# Reading the interface between a minibinder and a cyanobacterial diphosphokinase

The target is 2-amino-4-hydroxy-6-hydroxymethyldihydropteridine diphosphokinase from Cyanophyceae, an enzyme of folate biosynthesis.

Target sequence: MAILERTDWTAIAVALGSNLGNRVKHLQQAIAQLAALSSIRRLQVSPVYQTPPVGPPQPDYYNACAIAETCLAPHDLLQQLQAIEAAAGRERLQHWGPRTLDLDLLLYGDRQIQTPDLTVPHPYLTQRAFVLIPLAAIAPDWVEPVTGEAIATLAQRLDSTGIERLGSMEALAESP

The binder is a 76-residue minibinder that starts as: QVSPEARATLRRWVRRYLGRDPAELEDVERTDTESTGRTWYNFYVGPWLYLADIARRELYAWDEELEQFVEVDMSR

In silico complex, binder last:
């Protein structure tokens, strides 16, 4: 009975990125933390992609997306995502600079949310090939609610130059 | 996997190009990229983040205001 009242599960999409240190390890730890939440189920992770950075010379990013279902309200979900980011950069609370891990909420069902703390769909979702290409690999038929278009269609419009598929996170993590 | 030689080089750069005590060098990590063949080292000096390519003799500082890396002048 209680589970039925909590079966209002909403499909979500999340982007993951890391470009410093052991990038695969950072992504894998984020996925493990998401999978450990009882409020997350049906978690699926895209292949990992290597993407060129924007701006000055620096290491390439490893990017991936994940889709899942959640019973959390949007702001409660955001708090959990922020906690996972903070755990990845625990030592960096005393330091300035980019996070070791970027974890962004892309979609929350078909909702459009605009608050000071949260914009969903993510404001740059339709402009970022390094997000749409991994997302299209696991959710090609999902509809982006602002444009009304499928993720696969949006991804096809973007320039993918320099974005290379590396393989599944599991395969990359098992490398000795 | 940061070699003692790489760490020693970064310590010299901290003093010479950043004007700081090499003992402040912390959290050195190495990242290799296949697409460019470059080896990168990220590290902290005090609260500030830096990124170095030792082989090409390039050093970058994270600029909080610009939210990007900015090249450090390494000319003598």
């Amino acid at each position: 009975m209680a589970i039925l009242e909590r079966t209002d599960w909403t499909a979500i999409a999340v982007a993951l990125g890391s470009n410093l240190g052991n990038r695969v390890k950072h992504l894998q730890q984020a996925i493990a933390q998401l999978a450990a939440l009882s409020s997350i189920r049906r978690l699926q992770v895209s292949p990992v992609y290597q993407t060129p950075p924007v701006g000055p010379p620096q290491p390439d990013y490893y990017n991936a997306c994940a889709i899942a279902e959640t019973c959390l309200a949007p702001h409660d979900l955001l708090q959990q995502l922020q906690a996972i980011e903070a755990a990845a950069g625990r030592e960096r609370l005393q330091h300035w600079g980019p996070r070791t891990l970027d974890l962004d909420l892309l979609l929350y069902g078909d909702r459009q949310i605009q608050t000071p703390d949260l914009t969903v769909p993510h404001p740059y979702l339709t402009q970022r090939a390094f997000v749409l290409i991994p997302l299209a690999a696991i959710a090609p038929d999902w509809v982006e609610p602002v444009t009304g278009e499928a993720i696969a269609t949006l991804a096809q419009r973007l320039d993918s130059t320099g974005i290379e598929r590396l393989g599944s996170m599991e395969a990359l993590a098992e490398s000795p | 996997q940061v070699s003692p030689e790489a760490r020693a080089t970064l310590r010299r750069w901290v003093r010479r190009y950043l004007g700081r005590d090499p003992a402040e060098l912390e959290d050195v990590e190495r990242t290799d990229t296949e697409s460019t063949g470059r080896t990168w080292y990220n590290f902290y000096v005090g609260p500030w983040l830096y990124l170095a390519d030792i082989a090409r003799r390039e050093l970058y500082a994270w600029d909080e205001e610009l939210e990007q890396f900015v090249e450090v002048d390494m000319s003598r």

The site consists mostly of loops, in three stretches of the target: Leu20 and Gly21 with the nearby helical Arg23, the proline-rich run from Pro56 to Asp60, and the loop around Trp96. The binder meets them with its strands and their connecting loops.

All structures and binding effects here come from computation, with nothing measured. Each variant is built on and compared with the reference, the best design so far.

## p.Glu29Arg

Q: What does p.Glu29Arg, a charge reversal in the binder's first strand, do?

A: Predicted affinity is far lower. Glu29 rests against target Gly21 in the reference, but the variant cannot be placed reliably on the target, so its contacts are unknown. A positive charge may be unwelcome near target Arg92. The starting design remains the reference.

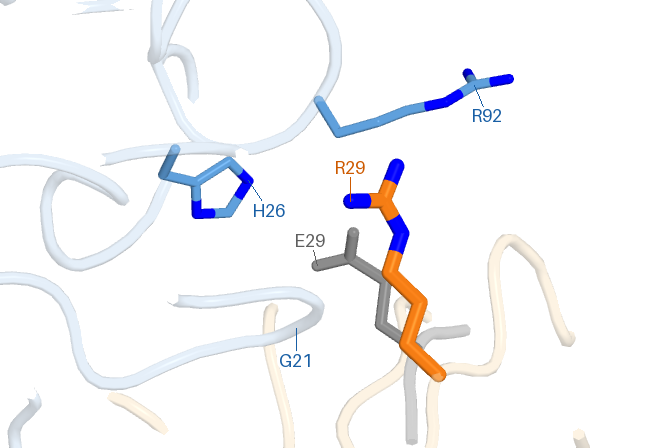
Binder p.Glu29Arg is shown by target Gly21, His26 and Arg92, with the old side chain gray, the new one orange and target residues blue. Only one of the repeated predictions is pictured each time, with dashes for its possible hydrogen bonds; only those that persist from model to model count as bonds in the text.

## p.Glu64Gln

Q: Does removing a charge from a binder loop with p.Glu64Gln matter?

A: Predicted affinity is about the same. Like glutamate, glutamine lies against target Trp96 and hydrogen-bonds to the backbone of Gly97, suggesting that the charge is dispensable. Binder Leu49 also gains contact with Gly97, but the mutation is not kept.

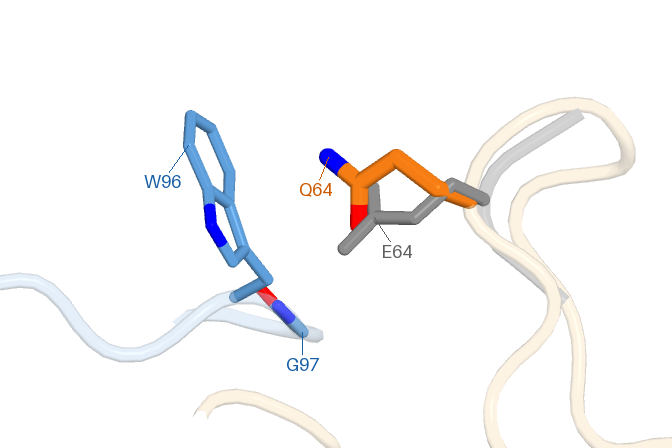
Binder p.Glu64Gln appears beside target Trp96 and Gly97.

## p.Trp48Ile

Q: What follows when p.Trp48Ile takes a large ring out of the binder's third strand?

A: Little changes in predicted affinity. Both side chains only graze target Trp96, so there seems to be little to lose. Trp48 stays.

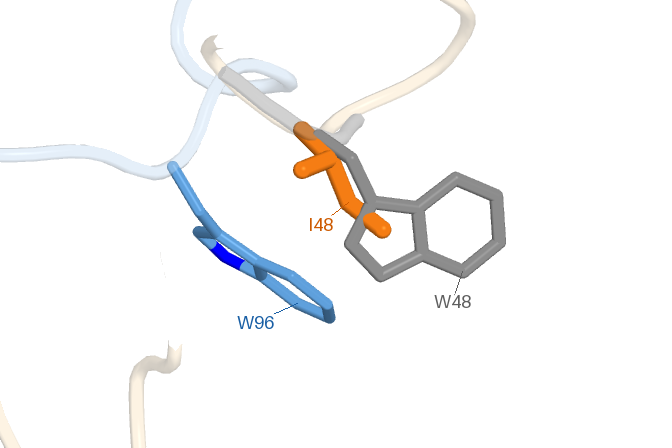
Binder p.Trp48Ile is drawn with target Trp96.

## p.Tyr60Met

Q: How does p.Tyr60Met, in the binder's fourth strand, fare?

A: It leaves predicted affinity essentially level. Tyrosine sits against target Pro57, whereas flexible methionine only brushes Pro56 and Pro57. That ring contact apparently contributes little, and the reference stands.

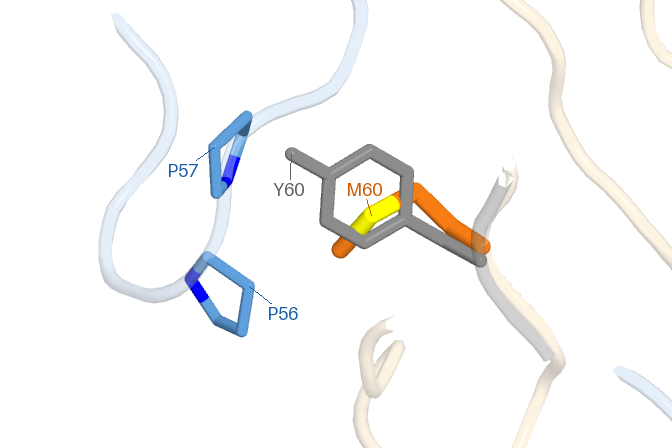
Binder p.Tyr60Met is shown near target Pro56 and Pro57.

## p.Asp32Tyr

Q: What if p.Asp32Tyr puts an aromatic ring on the binder's first strand?

A: Predicted affinity is lower, and Asp32 stays. Either residue hydrogen-bonds to target Arg23 through its own backbone, so the contacts do not explain the loss.

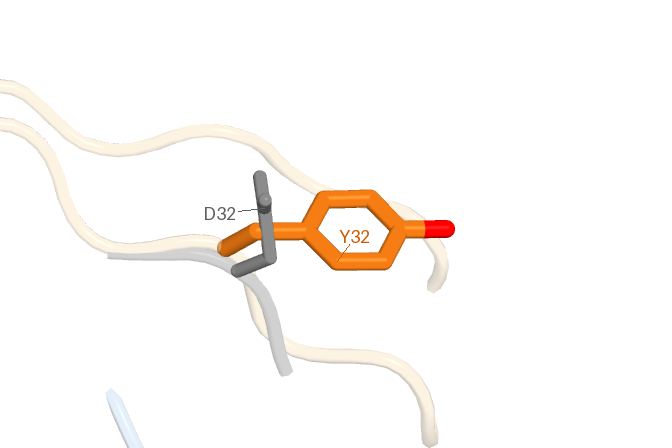
Binder p.Asp32Tyr is shown with no target residue near enough to draw.

## p.Arg30Pro and p.Gln68Arg

Q: What comes of pairing p.Arg30Pro in the binder's first strand with p.Gln68Arg in its fifth?

A: The pair has far lower predicted affinity and is dropped. Beforehand, Arg30 skims target Gly21 and Gln68 leans on target Pro56; afterwards, no dependable bound arrangement emerges. Proline lacks a backbone amide hydrogen and may disrupt the strand, but neither mutation is tested alone.

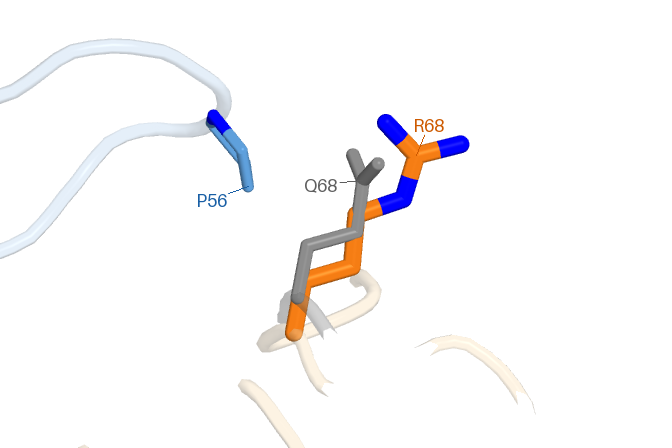
Binder p.Gln68Arg appears with target Pro56.

## p.Leu49Phe

Q: How does the binder's third strand respond to p.Leu49Phe?

A: Predicted affinity is higher. Leucine contacts only target Pro98, while phenylalanine reaches Leu20, Gly97 and Pro98. The broader nonpolar ring plausibly fills space between two target loops. This variant becomes the reference.

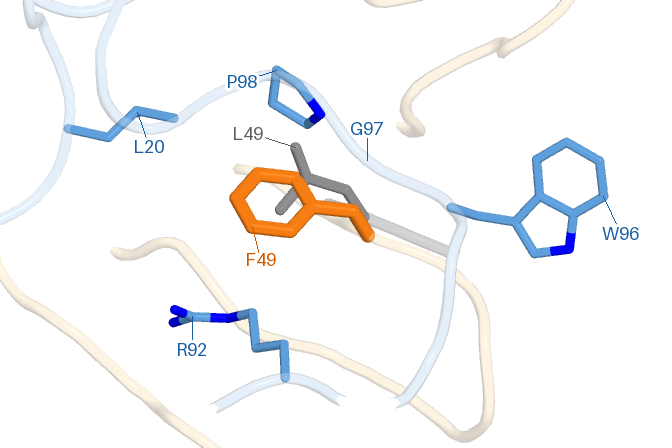
Binder p.Leu49Phe is shown among target Leu20, Arg92, Trp96, Gly97 and Pro98.

## p.Arg38Lys

Q: Does p.Arg38Lys, exchanging positive residues in the binder's second strand, make a difference?

A: It gives lower predicted affinity. Arginine lightly touches target Pro57, and lysine makes no lasting target contact. So faint a contact is at most a partial explanation. Arg38 is retained.

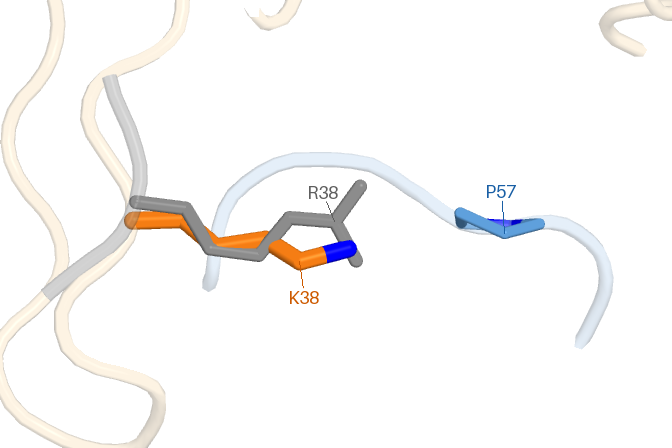
Binder p.Arg38Lys is drawn near target Pro57.

## p.Asp27Arg and p.Glu29Asn

Q: What happens with p.Asp27Arg in a binder loop and p.Glu29Asn in the adjoining strand?

A: Together they lower predicted affinity, and neither is kept. The salt bridge from Asp27 to target Arg92 gives way to a hydrogen bond from Arg27 to the backbone of target Glu91. Asn29 has less contact with target Gly21 than glutamate does, and binder Asn42 loses target Leu20. Both variants that remove Glu29 fit a preference for acidic residues here, although this pair cannot apportion the loss.

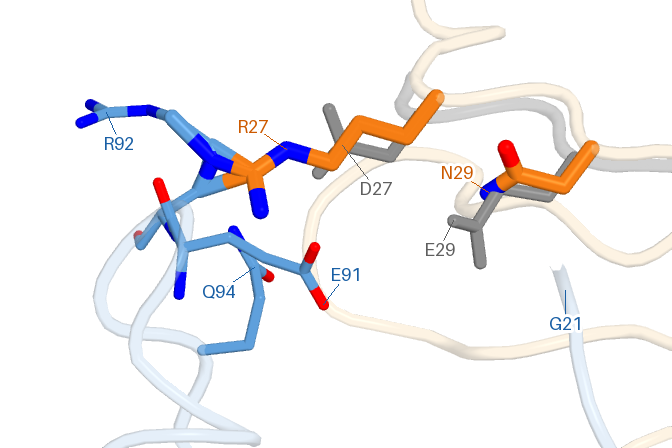
Binder p.Asp27Arg and p.Glu29Asn appear with target Gly21, Glu91, Arg92 and Gln94.

## p.Glu64Met

Q: What if p.Glu64Met makes this binder loop position nonpolar?

A: Predicted affinity holds steady. Methionine stays against target Trp96 but gives up the hydrogen bond to Gly97. Elsewhere, binder Glu34 gains contact with target Gln50, and the backbone of binder Ser35 bonds to target Asp60. The lost bond is perhaps minor, or offset by these gains. Glu64 remains.

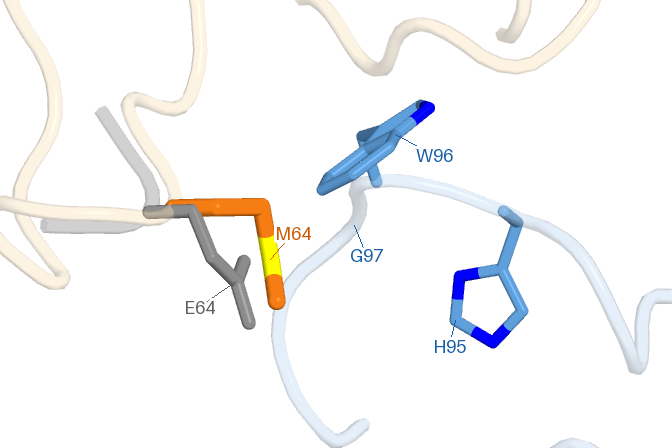
Binder p.Glu64Met is shown beside target His95, Trp96 and Gly97.

## p.Thr33Ser

Q: What is the effect of p.Thr33Ser, which removes a methyl group from the binder's first strand?

A: The result is higher predicted affinity. Serine preserves threonine's contact with target Pro59 and adds hydrogen bonds to the backbone and side chain of target Asp60. Binder Glu34 gains contact with target Gln50 and a backbone hydrogen bond to Asp60, despite bringing like charges close. The smaller residue may let this segment settle more snugly. Ser33 joins Phe49 in the reference.

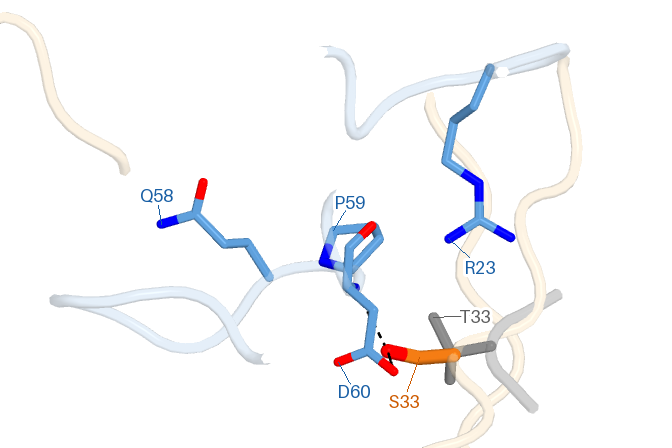
Binder p.Thr33Ser is drawn with target Arg23, Gln58, Pro59 and Asp60.

## p.Asp32Glu

Q: Does lengthening a binder acid through p.Asp32Glu change anything?

A: Predicted affinity barely moves. The hydrogen bond to target Arg23 persists, as expected for one made by the binder's backbone. The reference keeps aspartate.

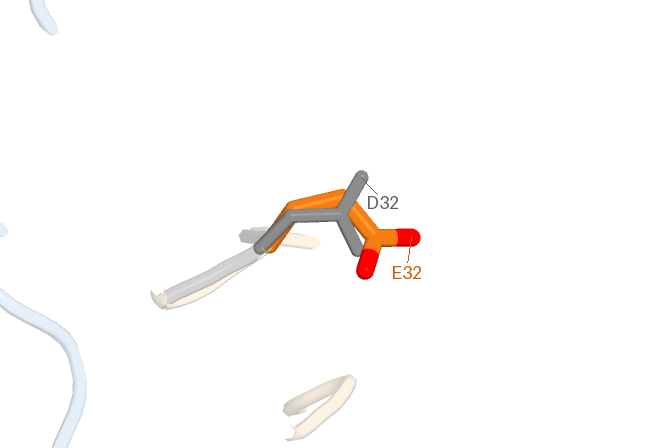
Binder p.Asp32Glu appears without target residues, as none lies close enough.

## p.Asp32Gly

Q: And if p.Asp32Gly removes that side chain altogether?

A: Predicted affinity is again comparable, and the mutation is not adopted. Glycine makes the same backbone bond to target Arg23. The position seems to need neither a charge nor a side chain, though tyrosine shows that it does not accept everything.

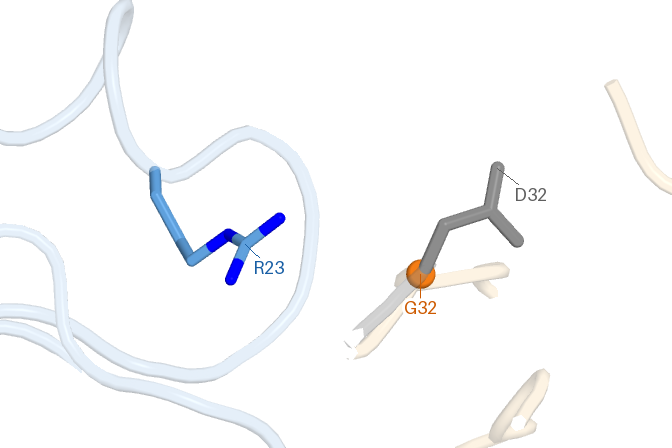
Binder p.Asp32Gly is shown by target Arg23.

## p.Val45Ala and p.Phe69Tyr

Q: How do p.Val45Ala in the binder's second strand and p.Phe69Tyr in its fifth perform together?

A: Predicted affinity is higher with the pair. Neither valine nor alanine has a persistent target contact. Phe69 grazes target Pro56, Gln58 and Pro98, whereas Tyr69 settles against Gln58. Its hydroxyl may suit that polar neighbor, but an indirect effect of Ala45 cannot be excluded. Both mutations enter the reference.

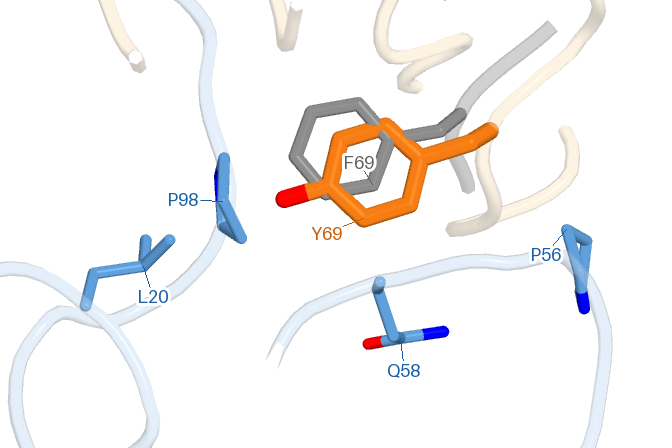
Binder p.Phe69Tyr appears among target Leu20, Pro56, Gln58 and Pro98.

## p.Glu34Arg

Q: What does p.Glu34Arg do in the loop after the binder's first strand?

A: It lowers predicted affinity. In the reference, Glu34 forms a salt bridge with target Arg23, lies against Gln50 and Tyr62, and hydrogen-bonds to Tyr62 and, through its backbone, to Asp60. Arginine retains only the Gln50 contact, and binder Ser33 loses target Pro59. This network apparently outweighs any repulsion between Glu34 and target Asp60, and glutamate stays.

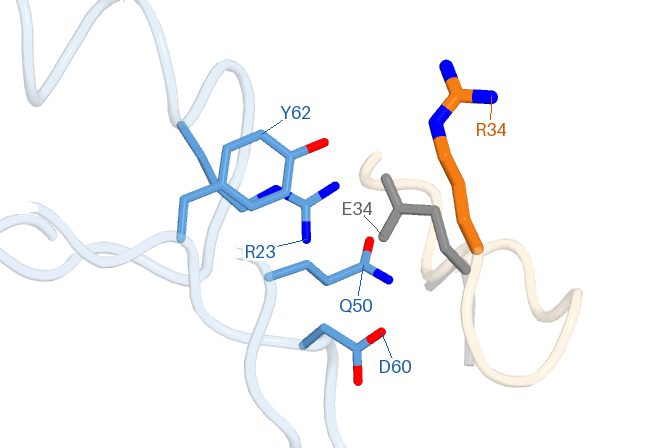
Binder p.Glu34Arg is drawn with target Arg23, Gln50, Asp60 and Tyr62.

## p.Trp40Phe

Q: What happens when p.Trp40Phe shrinks a ring in the binder's second strand?

A: There is no appreciable change in predicted affinity. Both rings cover target Pro57, Gln58 and Pro59, so the smaller seems sufficient. Binder Asp27 and Arg38 gain contact with target Arg90 and Pro57, respectively. The reference retains Trp40.

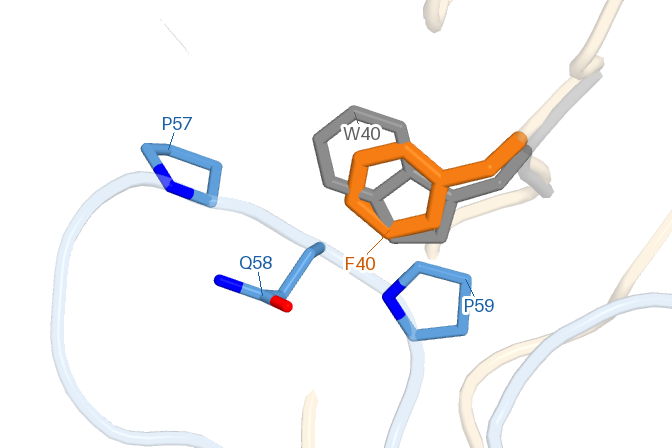
Binder p.Trp40Phe is shown against target Pro57, Gln58 and Pro59.

## p.Asp32His and p.Tyr44Leu

Q: What results from combining p.Asp32His with p.Tyr44Leu, in the binder's first and second strands?

A: Predicted affinity comes out lower, and the pair is set aside. His32 keeps the backbone bond to target Arg23. Tyr44 lies against target Arg92 and His95 and hydrogen-bonds to the Trp96 backbone, while leucine merely brushes Arg92.

Binder Asp27 also loses its salt bridge, and binder Ser33 and Trp48 lose their packing with target Pro59 and Trp96. New hydrogen bonds from binder Trp62 and Glu64 to target Trp96 and His95 evidently do not compensate. Losing tyrosine is a plausible cause, but another ring at position 32 is unfavorable alone, so histidine may contribute.

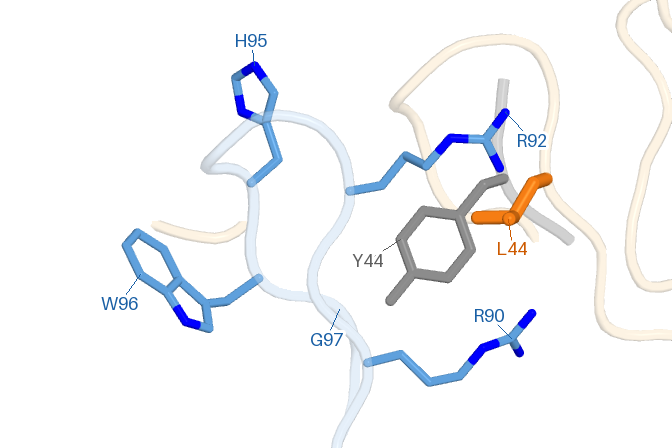
Binder p.Tyr44Leu appears with target Arg90, Arg92, His95, Trp96 and Gly97.

## p.Ser33Thr

Q: With Ala45 and Tyr69 now in the binder, what does the reversal p.Ser33Thr do?

A: Restoring threonine lowers predicted affinity. It touches target Pro59 and Asp60 but lacks serine's hydrogen bonds to Asp60, and binder Glu34 loses its backbone bond there too. This supports the idea that the methyl group hinders the bonding geometry. Ser33 stays.

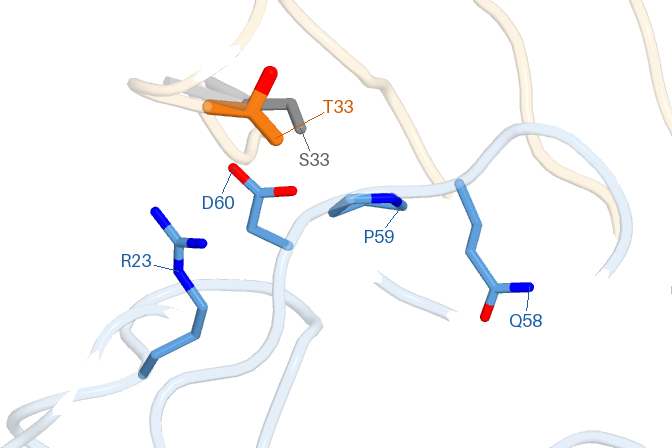
Binder p.Ser33Thr is drawn beside target Arg23, Gln58, Pro59 and Asp60.

## The final design

The best design carries p.Thr33Ser, p.Val45Ala, p.Leu49Phe and p.Phe69Tyr. Its predicted affinity is far higher than that of the start, and its interface is modelled with confidence.

Final sequence: QVSPEARATLRRWVRRYLGRDPAELEDVERTDSESTGRTWYNFYAGPWFYLADIARRELYAWDEELEQYVEVDMSR

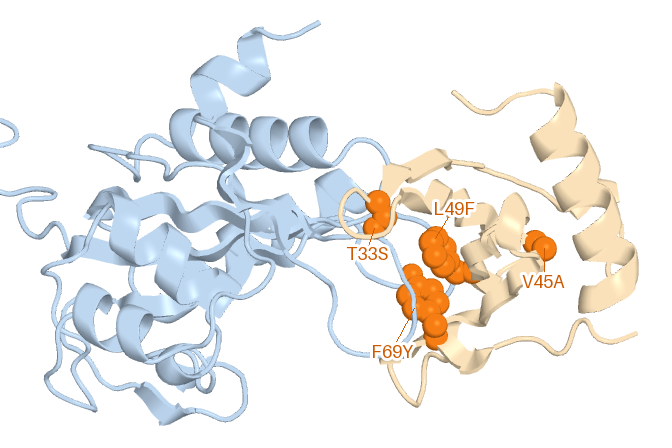
The whole final complex shows the target in pale blue and the binder in pale orange, with side chains that differ from the start as orange spheres.

## What this target wants from a binder

Around target Arg23, Asp60 and Tyr62, the predictions favor a close polar fit, with serine at binder position 33 and glutamate at 34. Between target Leu20 and Pro98, they favor phenylalanine over leucine at binder position 49. Against target Pro57 to Pro59, either tryptophan or phenylalanine serves at binder position 40.

Near target Gly21, Arg92 and His95, the predictions favor keeping binder Asp27, Glu29 and Tyr44, although the evidence for 27 and 44 comes from paired mutations. Binder Tyr69 and Ala45 are likewise supported only together. Binder positions 48, 60 and 64 tolerate the replacements tried, and position 32, which binds through its backbone, accepts aspartate, glutamate or glycine.

The predictions argue against arginine at binder positions 29 and 34, tyrosine at 32, threonine at 33, lysine in place of Arg38, and the combination of Pro30 with Arg68.